Client: The site on this target, the ribonuclease P protein component from Propionibacteriales, mixes small hydrophobic patches with positively charged side chains and exposed backbone. How does a nanobody cover the greasy parts while satisfying the polar ones?

The target is: MLSKPHRLRRPCEFELTVRRGRRASSATVVVHAVAKSSAPFRRASTQRAEAESSAAAKRTPEVGIVVSKAVGNAVQRNRVKRRLRHAAKSRLAQLTGLLVVIRANPSAGSATSAQLAGDLDRCLARLNSGSR

The starting nanobody is: QVQLVESGGGLVQAGGSLRLSCTASGRTSSIYAMAWFRQAPGKEREFLATVIWSDGEAYYMDSVKGRFTISRDKGKNTVYLQMDSLKPEDTAVYYCTARDYENFLYKYWGQGTQVTVSS

The two are predicted to dock like this:
Amino acid sequence: MLSKPHRLRRPCEFELTVRRGRRASSATVVVHAVAKSSAPFRRASTQRAEAESSAAAKRTPEVGIVVSKAVGNAVQRNRVKRRLRHAAKSRLAQLTGLLVVIRANPSAGSATSAQLAGDLDRCLARLNSGSR
Amino acid sequence: QVQLVESGGGLVQAGGSLRLSCTASGRTSSIYAMAWFRQAPGKEREFLATVIWSDGEAYYMDSVKGRFTISRDKGKNTVYLQMDSLKPEDTAVYYCTARDYENFLYKYWGQGTQVTVSS
């Protein structure tokens, strides 16, 4: 599970990441990522911007996970969300300095944990190469 | 523009060590972090470690913690990867990369250096 400092929580932070970030897709997930340092403090979270004044806070990766109703019922969606949080937790070193949104596609509901993690890695590789 | 040049690759026996170097030139003042990736034949590039340029703080994937050490020398504009206890599965092309403050993603890439670990 992602600890509280690593969770993207506010709807405006999700929207910012999706709107300003780069995007990569795979069979089971879509990933958006944007640098926390692309602007000194985000207007969308004034209280959070003040808490993020330290250099260490500016590096802490923040990950949000979106699982649509098309994935399945609430039990299935929560399982996919937990699996993606686990995969993201083990990759926090790679995500240093980023806001990240991971969106589960409908096929994620029938995917294995290994497939979800592999698709996440594929997306992160595509973001690093500059491909969309 | 930032240009990156890797060196230090080669052939080494299992259990051995290598130290890779990567020197940055150009607009190096824009660098936020440098990192090492590797790519084995038939596999996608794999992130290994990153170091924050301003203070030298390092972050590692679990698969290489304890065996690999990333460090940097700002005066030489150089990042290093010390690889110890090498295994045949570490055989890959190793890539140096950099992120700037604007792009947040690893935008600049070196040509790669081959590391081959024989049993």

Consultant: Every structure and effect here comes from computer prediction, not measurement. Each variant is compared with the template, the best design so far. Numbering runs sequentially along each chain, and residues are the binder's unless marked as the target's.

Client: What happens with I52F, S54A, L105R and Y106V?

Consultant: In CDR2, I52 rests on target R59, which S54 grazes. In CDR3, L105 lies against target R22 and L127, and Y106 against target N128. The variant is predicted to weaken binding greatly, and no reliable pose emerges. An arginine beside target R22 may be repelled.

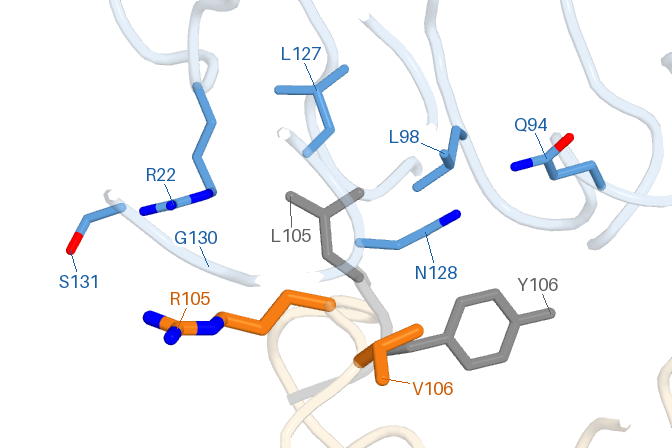
L105R and Y106V near target R22, L127 and N128, with old side chains gray, new ones orange and target residues blue. Only one of the repeated predictions is pictured each time, with dashes for its possible hydrogen bonds; the description keeps to bonds found in a majority of the models.

Client: And Y32E, R99N, Y101Q and F104I?

Consultant: Y32 in CDR1 brushes target R59, T96 and G97. In CDR3, R99 hydrogen-bonds to the backbone of target T96, Y101's backbone bonds to target S37, and F104 covers target strand residues R22, A33, V34, A35 and L98. Predicted binding weakens sharply, leaving the placement uncertain. Asparagine may be too short to replace R99's bond.

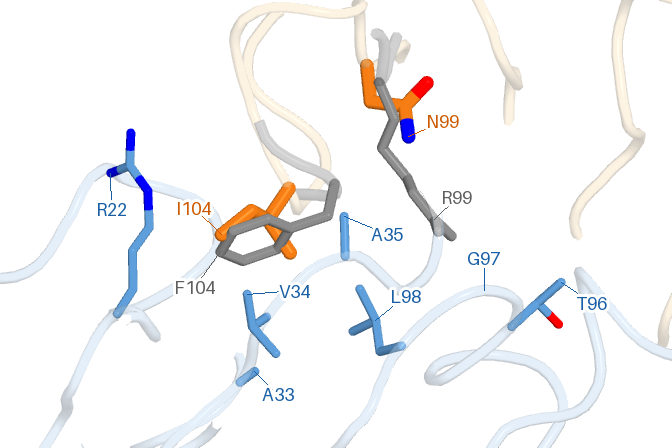
F104I and R99N beside target R22, A33, V34 and T96.

Client: How about Y32Q, I52D, Y59N and Y106S?

Consultant: Y59 in CDR2 sits on target A93 and T96, Y32 and I52 adjoin target R59, and Y106 meets target N128. These changes are predicted to weaken binding severely, with no dependable complex. Smaller polar groups probably give up too much packing surface.

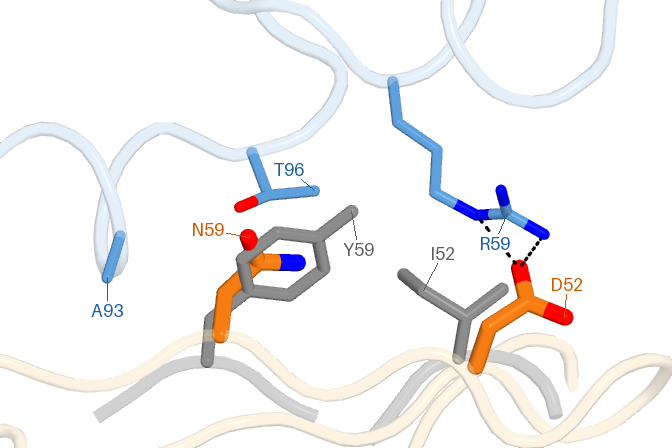
Y59N and I52D with target R59, A93 and T96.

Client: What do Y32V, Y101R and L105Q do?

Consultant: They replace tyrosines near target R59 and S37, and the leucine on target R22 and L127. Much weaker binding is predicted. No trustworthy pose shows why, though glutamine may suit the hydrophobic target L127 poorly.

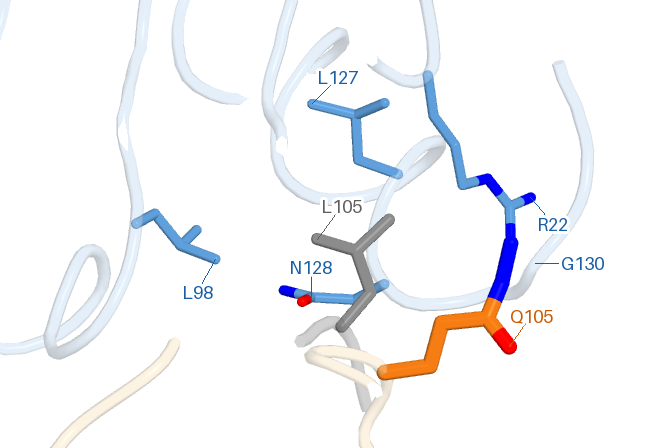
L105Q beside target R22, L98 and L127.

Client: What about E102S with F104V?

Consultant: E102 in CDR3 has no lasting contact, while F104 covers the target's strand patch. The pair is predicted to strengthen binding and enters the template. V104 retains target R22, A33 and V34, and S102 finds no steady partner. A compact side chain may sit better here, or losing the charge may help the loop; the two effects cannot be separated.

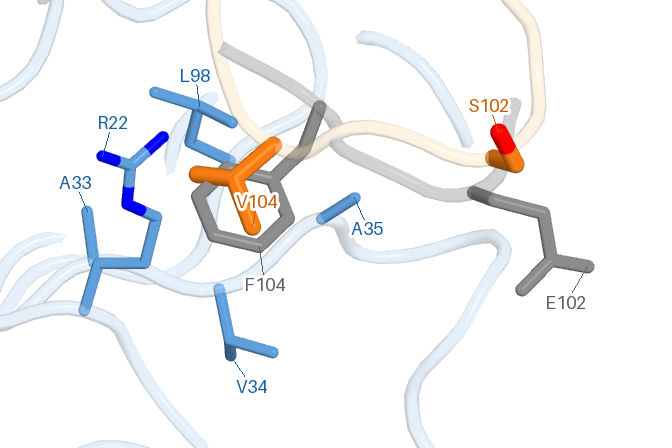
F104V and E102S with target R22, A33, V34, A35 and L98.

Client: And I52F with S54E?

Consultant: I52 leans on target R59, and S54 just reaches it. This variant is predicted to weaken binding, so the template stays. F52 meets target R59 and T96, E54 has no stable partner, and E57 gains a salt bridge to target R59. These added contacts do not explain the loss.

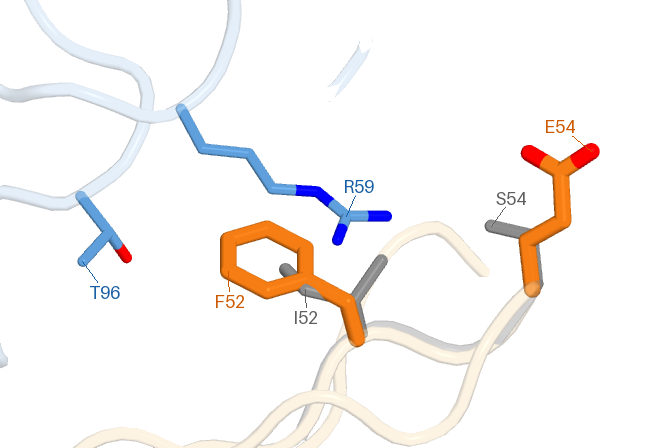
I52F and S54E near target R59 and T96.

Client: How do Y32K, I52F and Y59D fare?

Consultant: Y32 skims target R59 and G97, I52 meets that same arginine, and Y59 covers target A93 and T96. Binding is predicted to weaken greatly, without a credible pose. Lysine may repel target R59, and aspartate probably cannot replace the ring's packing.

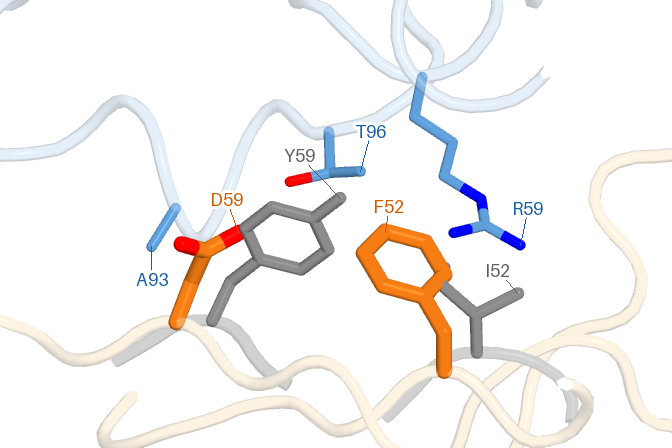
Y59D and I52F beside target R59, A93 and T96.

Client: What comes of Y59E, V104F and L105I?

Consultant: Y59 lies on target A93 and T96, V104 on the strand patch, and L105 now on target L127 and N128. The prediction is a steep weakening of binding, with the docking unresolved. Putting charge at 59 and restoring bulk at 104 are both plausible causes.

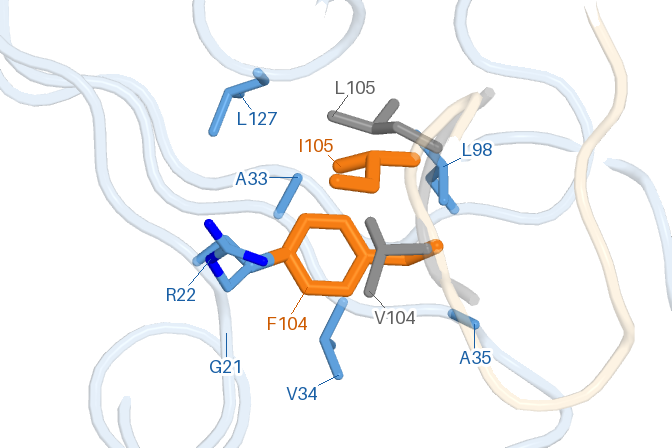
V104F and L105I near target R22, A33, V34 and L127.

Client: And I52L, Y59V and V104Y?

Consultant: I52 touches target R59, Y59 target A93 and T96, and V104 target R22, A33 and V34. Together the changes are predicted to weaken binding greatly. L52 keeps its partner, but V59 reaches only target A93, and Y104 loses steady contact. This suggests too little side chain at 59 and too much at 104.

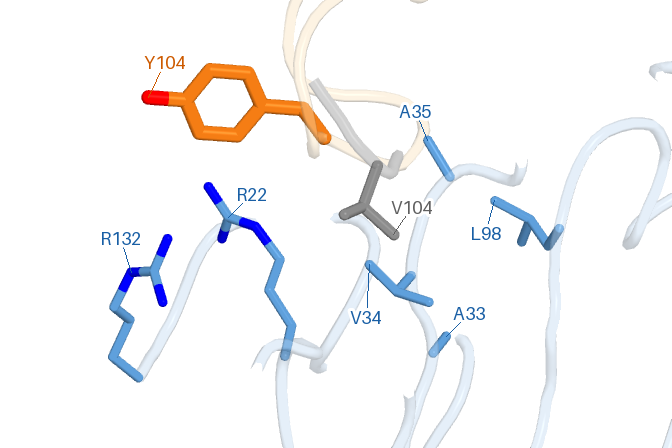
V104Y with target R22, A33, V34 and L98.

Client: What about Y32H, T50V and R99K?

Consultant: Y32 grazes target R59 and G97, T50 in CDR2 grazes target A93 and T96, and R99 bonds to the latter's backbone. Predicted binding is far weaker. H32 loses contact, V50 behaves like threonine, and K99 merely brushes target T96 and L98. Positive charge alone seems a poor substitute for arginine's reach and hydrogen-bonding geometry.

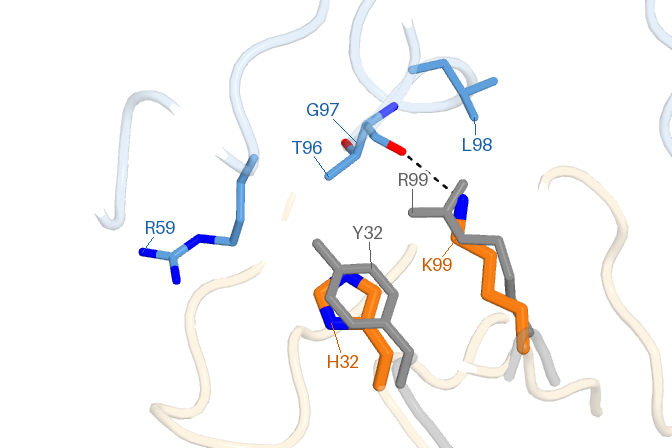
R99K and Y32H near target R59, T96, G97 and L98.

Client: How does I52L with R99F turn out?

Consultant: I52 rests against target R59, and R99 bonds to the main chain of target T96. The pair is predicted to weaken binding drastically, and no pose is convincing. Phenylalanine cannot donate that hydrogen bond, a likely contributor.

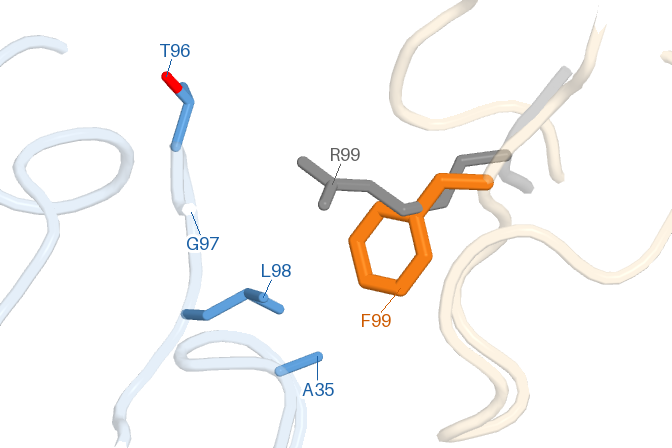
R99F beside target A35, T96, G97 and L98.

Client: And T28I, A33L, N103S and L105I?

Consultant: T28 and A33 in CDR1 lack steady contacts, N103 skims target A35, and L105 meets target L127 and N128. Binding is predicted to strengthen, and all four changes are carried forward. L33 reaches target T96, I105 shifts onto target R22, S103 grazes target A35 and L98, and I28 stays free. R99 also settles against target L98, and Y106 gains a backbone hydrogen bond to target N128. Filling space beside the target's threonine may help, though no change is isolated.

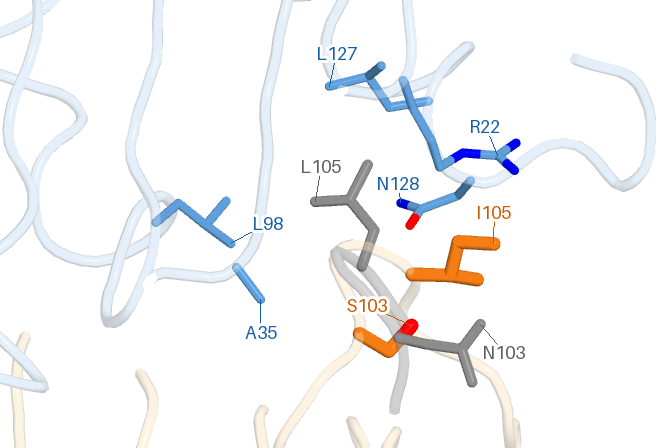
L105I and N103S with target R22, A35, L98 and L127.

Client: What do R99Q, S102T, V104W and I105W give?

Consultant: R99 engages target T96 and L98, S102 brushes target A35, S37 and S38, V104 occupies the strand patch, and I105 meets target R22. A large weakening of binding is predicted. W104 holds only target A35, while W105 spreads over target R22, A33 and L127. Q99 only grazes target T96, T102 is free, and Y101 and Y106 lose their backbone bonds. The bulky rings may displace the loop.

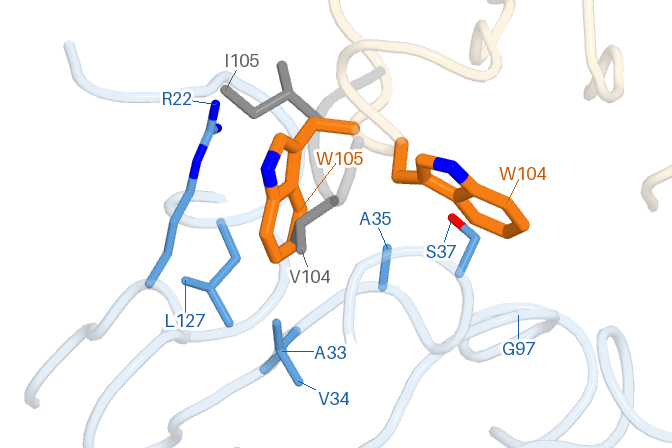
V104W and I105W near target R22, A33, A35 and L127.

Client: How about Y32D, S54G and R99Q?

Consultant: Y32 lightly touches target K58, R59, T96 and G97, S54 has no steady partner, and R99 holds target T96 and L98. This is predicted to weaken binding greatly. D32 just reaches target S37, and Q99 target L98. T50 replaces L33 against target T96, I105 gains target L127, and Y106 loses its backbone bond. The new packing apparently cannot repay the lost hydrogen bonds.

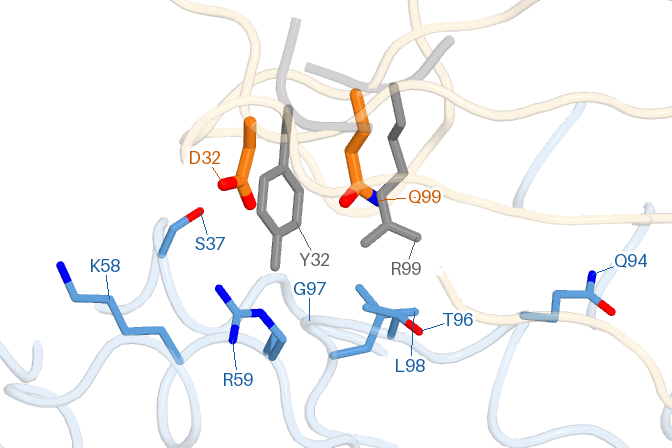
R99Q and Y32D with target S37, R59, T96 and L98.

Client: And L33F, D100N and K107A?

Consultant: L33 sits on target T96, while D100 and K107 in CDR3 have no lasting contacts. The variant is predicted to strengthen binding and becomes the template. F33 stays on target T96, and N100 and A107 remain free. Y32 now hydrogen-bonds to target R59, and Y101 lies against target K58 and bonds to its backbone. R99's packing on target L98 goes, as do the earlier backbone bonds of Y101 and Y106. The loops may settle differently, but no single change can be credited.

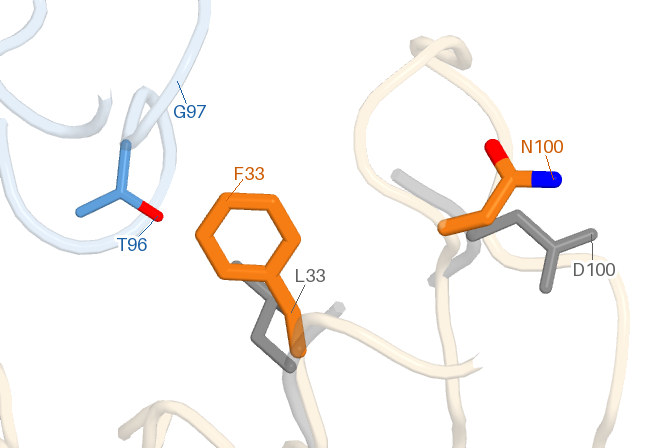
L33F and D100N near target T96 and G97.

Client: What happens with R99E, S102T, I105N and Y106I?

Consultant: R99 bonds to both backbone and side chain of target T96, S102 skims target A35 and S37, and I105 meets target R22 and G130. Y106 rests on target N128, now bonded main chain to main chain. Binding is predicted to weaken severely, with no reliable pose, so the template stands. Glutamate's inability to donate arginine's hydrogen bonds probably contributes.

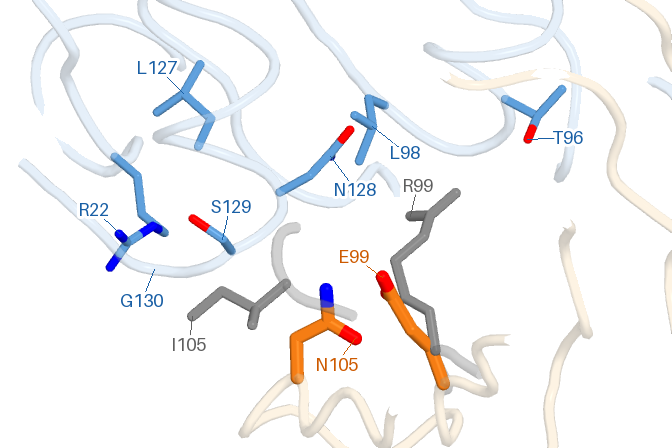
I105N and R99E laid onto the template's pose, near target R22, T96 and G130.

Client: Which design is best overall?

Consultant: The one carrying T28I, A33F, D100N, E102S, N103S, F104V, L105I and K107A. It is predicted to bind far more strongly than the start, with a confidently modelled interface.

Its sequence is: QVQLVESGGGLVQAGGSLRLSCTASGRISSIYFMAWFRQAPGKEREFLATVIWSDGEAYYMDSVKGRFTISRDKGKNTVYLQMDSLKPEDTAVYYCTARNYSSVIYAYWGQGTQVTVSS

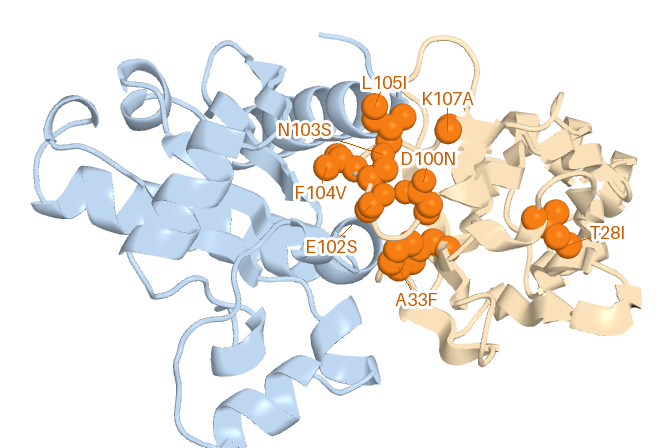
The whole final complex, target pale blue and binder pale orange, with side chains that differ from the start as orange spheres.

Client: So what does this target want from a binder?

Consultant: The predictions favor compact hydrophobic side chains at 104 and 105 against the target's strand patch, and arginine at 99 to hydrogen-bond with target T96. They favor aromatic rings at 33 and 59 around that threonine, while Y32, I52, D55 and E57 surround target R59 with a hydrogen bond, packing and salt bridges. Y101 and Y106 fasten CDR3 to the target's backbone, and framework F37, F47 and M61 cover its helices.

Since the changes come in groups, individual lessons remain inferences. The predictions argue against replacing R99, even with lysine, against giving up the tyrosines at 32, 59, 101 and 106, and against large rings at 104 or polar side chains at 105.